User: How does a nanobody grip a surface that mixes exposed hydrophobic side chains, open backbone and acidic residues? The target is a DUF1491 domain-containing protein from Hyphomonadaceae.

Target: MPTQIWVEALIRRAQLAGAAGFVVHAGDAARGDVVIKVADLSGGARVYVPRTGMDGCRRFAALDAQGVGPDEASADDYFNRARQRDADVWLVEIEDPQGRHFLTEPVEP

Starting nanobody: QVQLVESGGGVVQPGRSLRLSCAASGSKFIFKKMGWYRQAPGKQRELVASIRIRTGFANYADSVKGRFTISRDNSKNTMYLQMNSLKPEDTAVYYCYARVAKRMPPFYGLLEEYWGQGTQVTVSS

In silico complex, binder last:
């Protein structure tokens, strides 16, 4: 699945559940990596990045243990660094007071 | 496009107050966050305060907590920064900023940032 289509599907899932999703930076449409920020609109955020699972399937990991979050400023700092490292990356922000990420892949702690 | 116009800057003595205003226009855009950055000569631009439009949640730099208050008037689409107990280290150009959602038909909204021209605040004896 092209990365742009995957991002659009994520945002639509969020919208259908009453949350919102936005592209902060559009990367390579076919093969760009993705980084997902979930903002709770009360100063908190979490960041999710892709990982390869032991079965070779894509999973996501929250970056809480790496000091990204729980404050939104640390999540924004990570977004800025990710953009500088990889111009092809997609940066996506989900806005949801409940802090839901709407990912369909397994999410590691 | 989005236009941001600041006003209210000036020269004041330490311990005094100023109130900055930022008038925002752009009927085709959904504002998500607004706020203030400042830049002193020879220094990097730094966040002073921001406010989430949907929730009203305000965030402040540690250096201004308890002294500055961000607010907005929904009826006028205007944001304010009340700056009390001003110190010489608050001397800077203050910039209004906004994050807005721009639709990218047919698919997604893009978050973009817009900046005002800046207003000078000088705190000196």
């Amino acid at each position: 699945m092209p990365t742009q289509i995957w991002v659009e599907a994520l945002i639509r899932r969020a919208q259908l559940a009453g949350a919102a999703g936005f592209v902060v930076h559009a990367g390579d449409a076919a093969r760009g990596d993705v980084v997902i920020k979930v903002a709770d609109l009360s100063g908190g955020a979490r960041v999710y990045v892709p990982r390869t699972g032991m079965d070779g399937c894509r999973r996501f990991a929250a970056l809480d243990a790496q000091g990204v979050g729980p404050d939104e400023a640390s999540a924004d700092d990570y977004f800025n660094r990710a953009r500088q490292r990889d111009a092809d990356v997609w940066l996506v922000e989900i806005e949801d007071p409940q802090g839901r990420h709407f990912l369909t892949e397994p999410v590691e702690p | 496009q989005v236009q941001l116009v600041e006003s209210g800057g000036g020269v004041v003595q330490p311990g005094r107050s100023l109130r900055l205003s930022c008038a925002a226009s752009g009927s085709k855009f959904i504002f998500k966050k607004m706020g203030w950055y400042r830049q002193a000569p020879g220094k990097q631009r730094e966040l002073v305060a921001s406010i989430r439009i949907r929730t009203g949640f305000a965030n402040y730099a540690d250096s201004v907590k308890g002294r500055f208050t961000i607010s907005r008037d929904n009826s006028k689409n205007t944001m304010y920064l009340q700056m009390n107990s001003l110190k010489p280290e608050d001397t800077a150009v203050y910039y209004c900023y906004a994050r807005v959602a721009k639709r990218m038909p047919p698919f997604y909204g893009l978050l973009e940032e817009y900046w005002g021209q800046g207003t000078q605040v000088t705190v000196s004896s």

Advisor: It needs to cover the hydrophobic parts while giving buried polar groups partners. All structures and effects here come from computational prediction, not measurement. Numbering is sequential along each chain, not by an antibody scheme.

User: The binder's Arg54, in CDR2, rests on target Leu41 and Pro97. Would Arg54→Ile impair recognition?

Advisor: No, predicted recognition stays about steady, so Arg54 remains. Ile54 makes no lasting contact, suggesting this packing is dispensable.

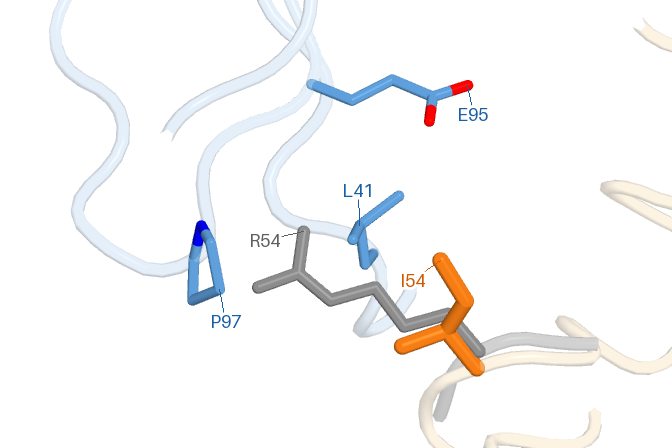
Arg54→Ile near Leu41 and Pro97, with the old side chain gray, the new orange and target residues blue. Dashes in these pictures mark polar contacts in a single prediction; the text follows the consensus of the predictions, so the two can differ.

User: Phe57 in CDR2 covers target Ser42 and Gly43. In CDR3, Phe107 touches target Glu8, and Gly109 hydrogen-bonds to target Val23, backbone to backbone. Which way does binding move with Phe57→Ile, Phe107→Tyr and Gly109→His?

Advisor: Downward, in the prediction, so none is kept. Tyr107 retains Glu8, and His109 adds target Phe22, but Ile57 loses Gly43 and binder Thr55 stops packing on Leu41. Poorer coverage of that target loop may be responsible.

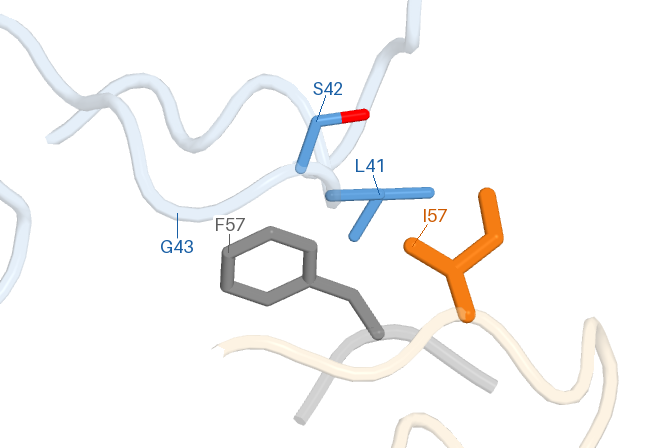
Phe57→Ile beside Leu41, Ser42 and Gly43.

User: Binder Tyr108 lies against target Val23 and Trp90. Should Phe57→Tyr, Phe107→Tyr and Tyr108→Trp go into affinity maturation?

Advisor: Optional; predicted binding hardly moves, and they are left out. Tyr57 keeps both loop contacts, Trp108 adds target Ile11, and Tyr107 merely brushes the target. Swapping aromatics seems tolerated.

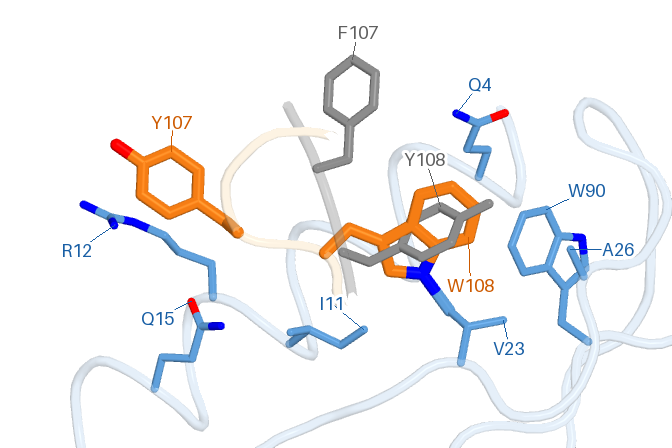
Tyr108→Trp and Phe107→Tyr near Ile11, Val23 and Trp90.

User: Lys32 in CDR1 touches target Phe22 and forms a salt bridge with target Glu95. What is the impact of Lys32→Leu, Arg54→Ile and Phe57→Pro?

Advisor: Predicted binding strength falls sharply, so they are dropped. No reliable complex emerges. Since Ile54 alone is tolerated, suspicion falls on the lost polar partner for Glu95, or on proline distorting CDR2.

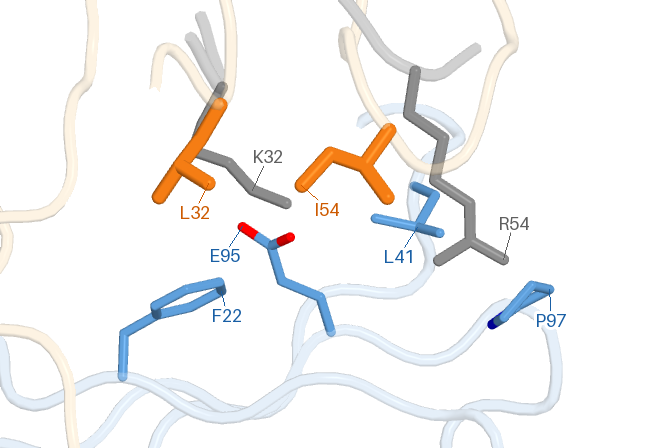
Lys32→Leu and Arg54→Ile near Phe22, Leu41, Glu95 and Pro97.

User: Binder Leu111 touches target Phe22 and Glu93 and, like Gly109, pairs with Val23's backbone. What's the verdict on Tyr108→Asn, Gly109→Thr and Leu111→Ile?

Advisor: Strongly unfavourable for predicted binding, and rejected. The binder's placement becomes uncertain. Removing a ring while adding two beta-branched residues may disrupt CDR3's fit along the target strand.

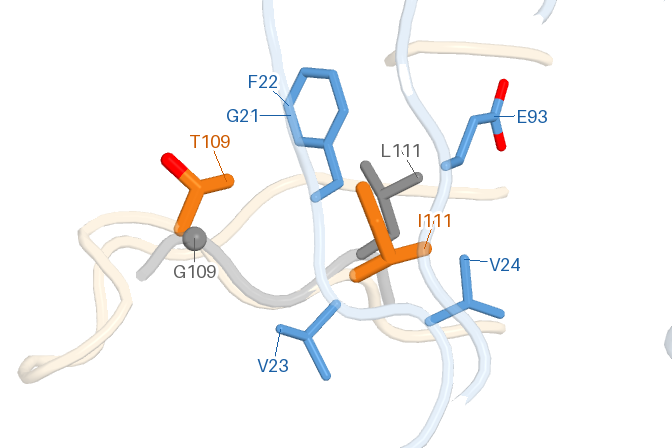
Leu111→Ile and Gly109→Thr along Phe22, Val23 and Val24.

User: Gly109 offers Val23 only its backbone. How would you characterise Gly109→Pro?

Advisor: Favourable: predicted binding improves, making this the best design so far. Pro109 keeps the hydrogen bond and packs against target Ile11 and Phe22. Tyr108 gains target Gln4, while Phe107 loses Glu8 and Leu111 loses Glu93. The ring probably fills hydrophobic space and may steady the loop.

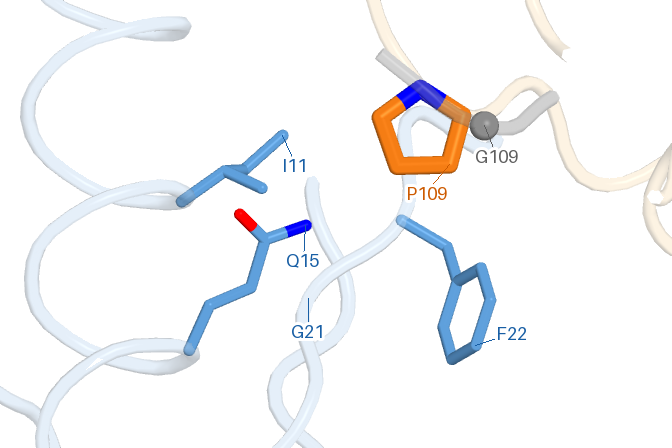
Gly109→Pro beside Ile11 and Phe22.

User: Arg54 now touches only Leu41. Is it true that Arg54→Ser impairs recognition?

Advisor: Not true; modelled recognition is about the same, and the change is not adopted. Ser54 just grazes Leu41, again suggesting that this position contributes little.

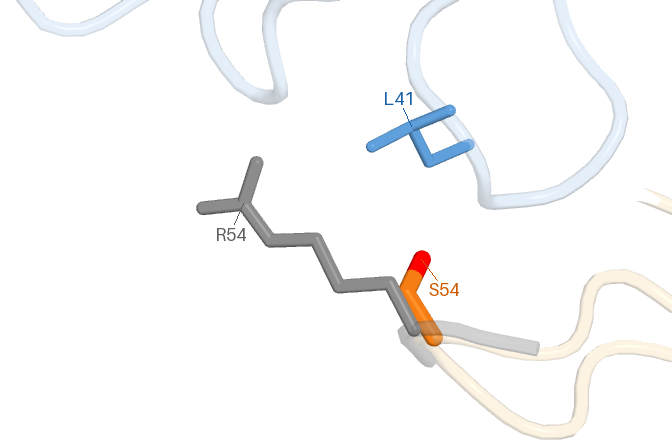
Arg54→Ser beside Leu41.

User: Ala101 in CDR3 sits against target Phe22. Which direction does Ala101→Ile take binding?

Advisor: Steeply downward, as predicted, so alanine stays. Ile101 still touches Phe22, but Thr55 loses its packing and backbone hydrogen bond with Leu41, and Pro109 loses Ile11. In this setting, the extra bulk may shift the binder.

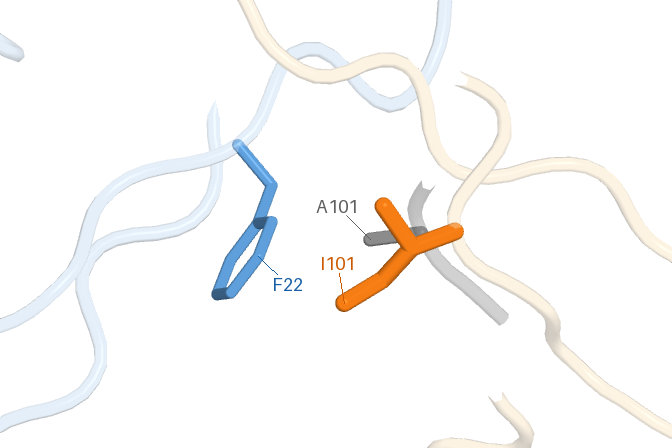
Ala101→Ile against Phe22.

User: Lys32 meets Phe22 and Glu95, binder Ile53 has no stable partner, and binder Leu110 packs on Val23. Are Lys32→Asn, Ile53→Ala and Leu110→Val worth advancing?

Advisor: Yes; they are predicted to boost binding, and this mutant becomes the best design so far. Asn32 hydrogen-bonds to Glu95, Ala53 makes no contact, and Val110 scarcely reaches Val23. Binder Arg99 gains a salt bridge to Glu95, and Phe107 regains Glu8. The shorter Asn32 may give Arg99 access, though no single change can be credited.

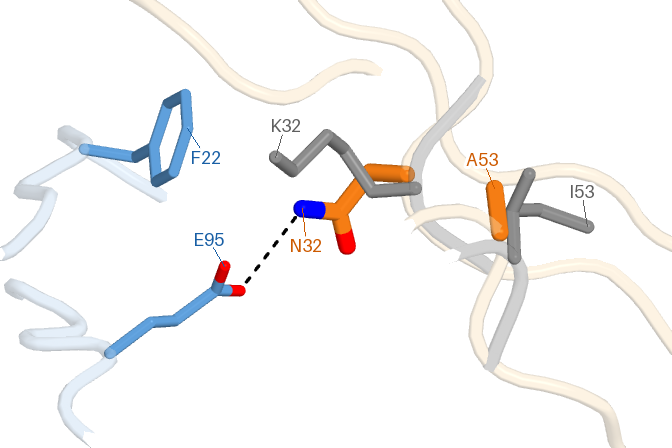
Lys32→Asn and Ile53→Ala, with Phe22 and Glu95.

User: Phe57 covers the loop, Pro109 touches Ile11 and Phe22, and Val110 skims Val23. What do Phe57→Val, Pro109→Ile and Val110→Met do?

Advisor: Predicted binding strength decreases, so none stays. Met110 reaches target His25, but Val57 hardly meets the loop, Ile109 loses Ile11, and Tyr108 loses Gln4 and Glu8. Thinner packing at both patches is a plausible cause.

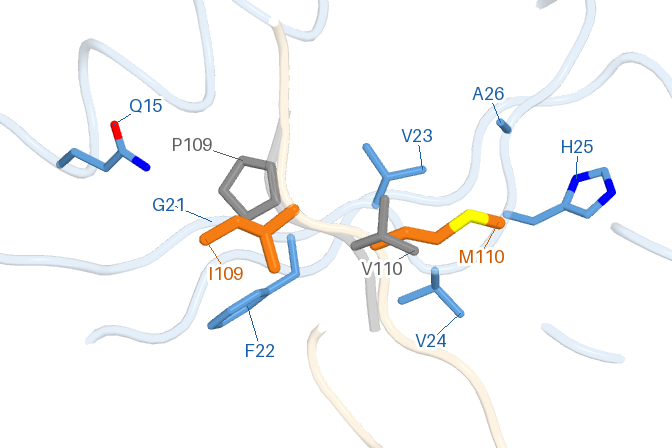
Pro109→Ile and Val110→Met near Phe22, Val23 and His25.

User: Tyr108 touches target Gln4, Glu8, Val23 and Trp90, and Leu111 touches Phe22. Your verdict on Phe57→Leu, Tyr108→Asn and Leu111→Trp?

Advisor: Unfavourable, with far weaker predicted binding; they are discarded. No dependable binding mode appears. Both mutants containing Asn108 fare this way, hinting that the ring matters, but both also alter Leu111.

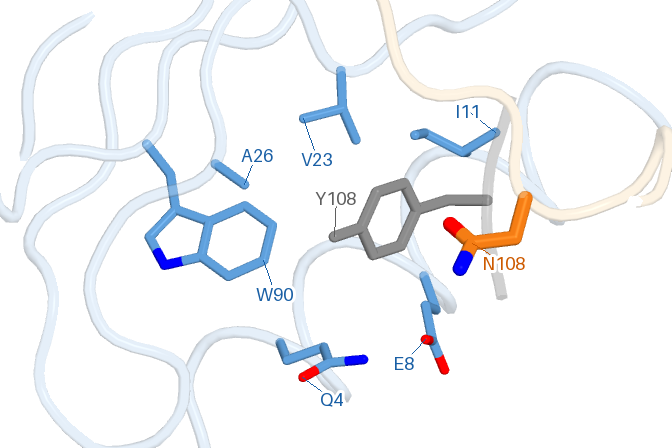
Tyr108→Asn among Gln4, Glu8, Val23 and Trp90.

User: Phe107 rests on Glu8, in a target helix. What is the effect of Phe107→Tyr alone?

Advisor: Neutral: computed binding is essentially unaltered, and phenylalanine stays. Tyr107 makes the same contact, so its hydroxyl apparently adds little.

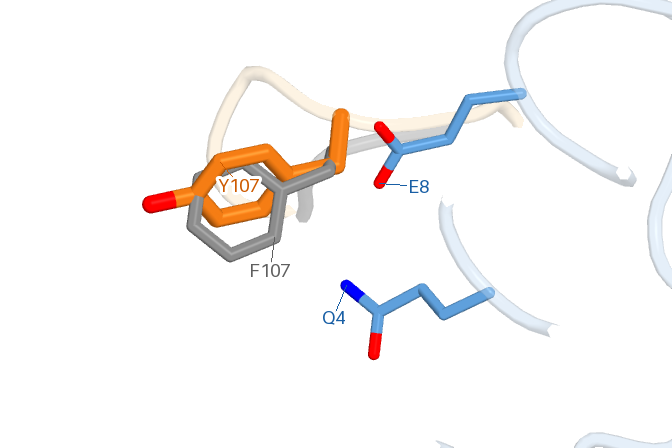
Phe107→Tyr near Gln4 and Glu8.

User: Phe57 spans Ser42 and Gly43. Phe57→Leu alone would impair recognition. True?

Advisor: True, predicted recognition suffers, so the ring stays. Leu57 reaches only Ser42, and Thr55 loses its hydrogen bond. A flat ring probably covers the exposed backbone around glycine better than a branched chain does.

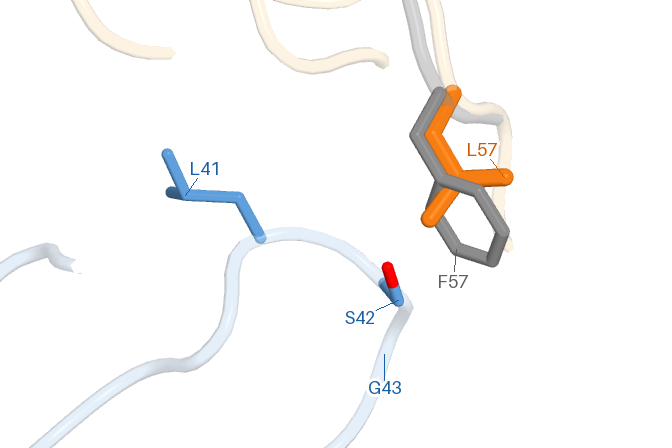
Phe57→Leu beside Leu41, Ser42 and Gly43.

User: Ala101 and Pro109 both touch Phe22, while Val110 skims Val23. Where does binding go with Ala101→Ile, Pro109→Ser and Val110→Leu?

Advisor: Upward: predicted binding improves, giving a new best design so far. Ile101 and Ser109 both pack on Phe22, the backbone pairing survives, and Leu110 restores packing on Val23, although Thr55's hydrogen bond and Tyr108's Glu8 contact go. Ile101 was costly earlier, so context matters. Perhaps replacing rigid proline lets the loop accommodate it, but other residues differ too.

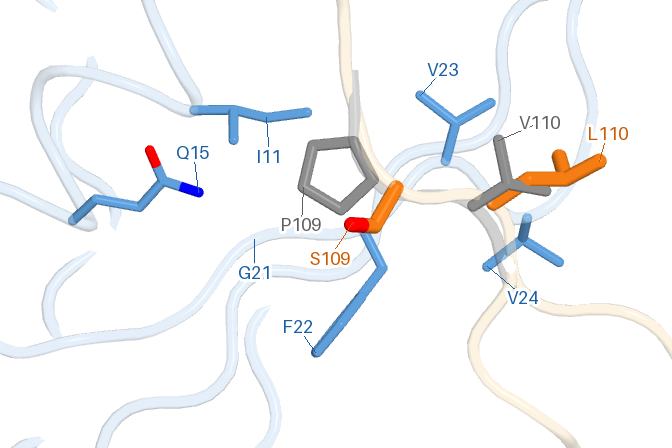
Pro109→Ser and Val110→Leu near Ile11, Phe22 and Val23.

User: Asn59 in CDR2 has no consistent target contact. Should Asn59→Asp go forward?

Advisor: It is optional, as predicted binding seems unaffected, and Asn59 remains. Asp59 only brushes Gly43, probably too peripheral for its charge to matter.

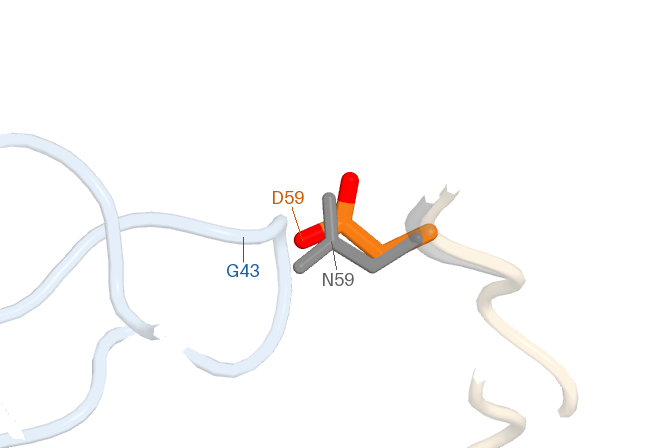
Asn59→Asp near Gly43.

User: Arg99 bridges target Glu93 and Glu95, near target Lys37. Phe57 covers Leu41 through Gly43, and Ser109 touches Phe22. What is the impact of Phe57→Tyr, Arg99→Asp and Ser109→Gly?

Advisor: Predicted binding strength drops greatly, and they are set aside. Tyr57 hydrogen-bonds to Ser42's backbone, but Asp99 has no partner, Gly109 loses Phe22, and Tyr108 loses Gln4 and Trp90. Reversing a charge beside two glutamates is the likeliest cause, though it is not isolated.

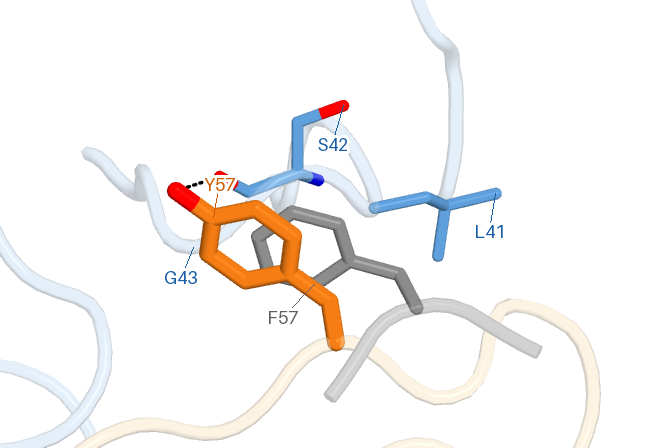
Phe57→Tyr beside Leu41, Ser42 and Gly43.

User: Asn32 bonds to Glu95, binder Lys33 forms salt bridges with target Glu72 and Asp76, and binder Pro105 has no regular contact. What about Asn32→His, Lys33→Thr and Pro105→Ser?

Advisor: Unfavourable, with weaker predicted binding, so none is kept. His32 retains Glu95 and adds Phe22, and Ser105 grazes Glu8. However, Thr33 contacts nothing, Arg99 loses Glu95, and Tyr108 loses Trp90. The missing salt bridges probably outweigh the gain.

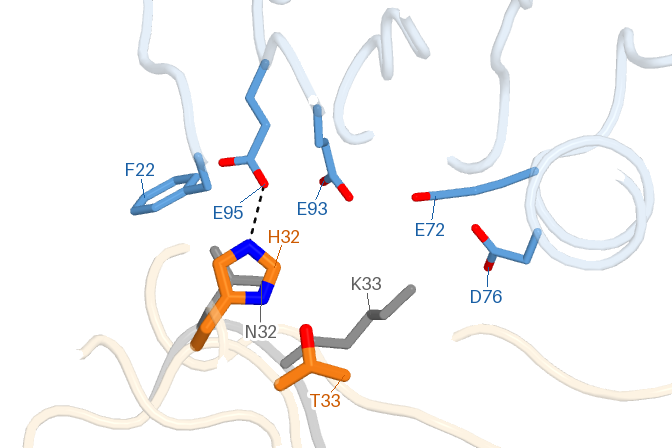
Asn32→His and Lys33→Thr near Phe22, Glu72, Asp76 and Glu95.

User: Leu110 packs on Val23. How would you characterise Leu110→Asn?

Advisor: Unfavourable: modelled binding suffers, so leucine stays. Asn110 hardly touches Val23, and Tyr108 loses Gln4. Valine also made little contact here, in an improved mutant, so polarity may matter more than the lost packing.

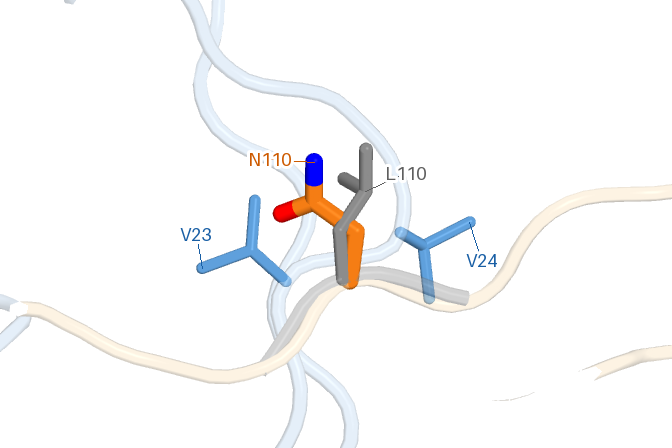
Leu110→Asn beside Val23 and Val24.

User: Which design is best overall, and what does this target want?

Advisor: The best carries Lys32→Asn, Ile53→Ala, Ala101→Ile and Gly109→Ser, with Leu110 restored. It is predicted to bind far better than the start, with a confidently modelled interface.

Final nanobody: QVQLVESGGGVVQPGRSLRLSCAASGSKFIFNKMGWYRQAPGKQRELVASIRARTGFANYADSVKGRFTISRDNSKNTMYLQMNSLKPEDTAVYYCYARVIKRMPPFYSLLEEYWGQGTQVTVSS

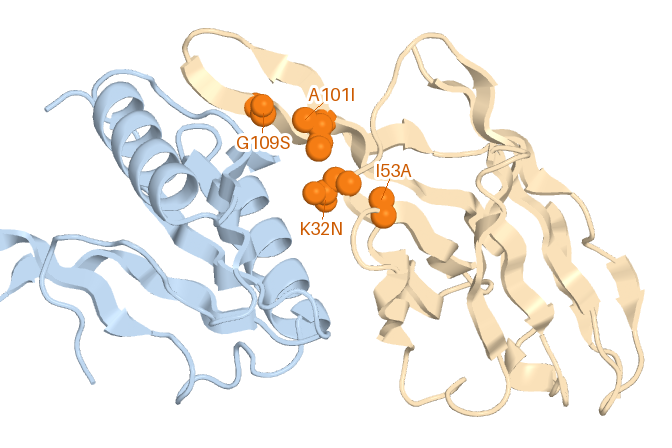
The final complex, target pale blue and binder pale orange, with side chains that differ from the start as orange spheres.

The predictions favor a CDR3 whose backbone pairs with target Val23 through positions 109 and 111. Around that pairing, they favor an aromatic at 108 against Trp90, a hydrophobic residue at 110, and Leu111 against Phe22. Ile101 with Ser109, or Ala101 with Pro109, also suits Phe22.

The target's acidic patch of Glu72, Asp76, Glu93 and Glu95 appears to want positive partners: binder Lys33, Arg99 and the untested Arg52, helped by polar Asn32. The target loop from Leu41 to Gly43 favors an aromatic at binder position 57, while positions 54 and 59 look permissive.

The predictions argue against aliphatic residues at 57, asparagine at 108 or 110, removing those positive charges, and enlarging 101 without regard to its neighbours.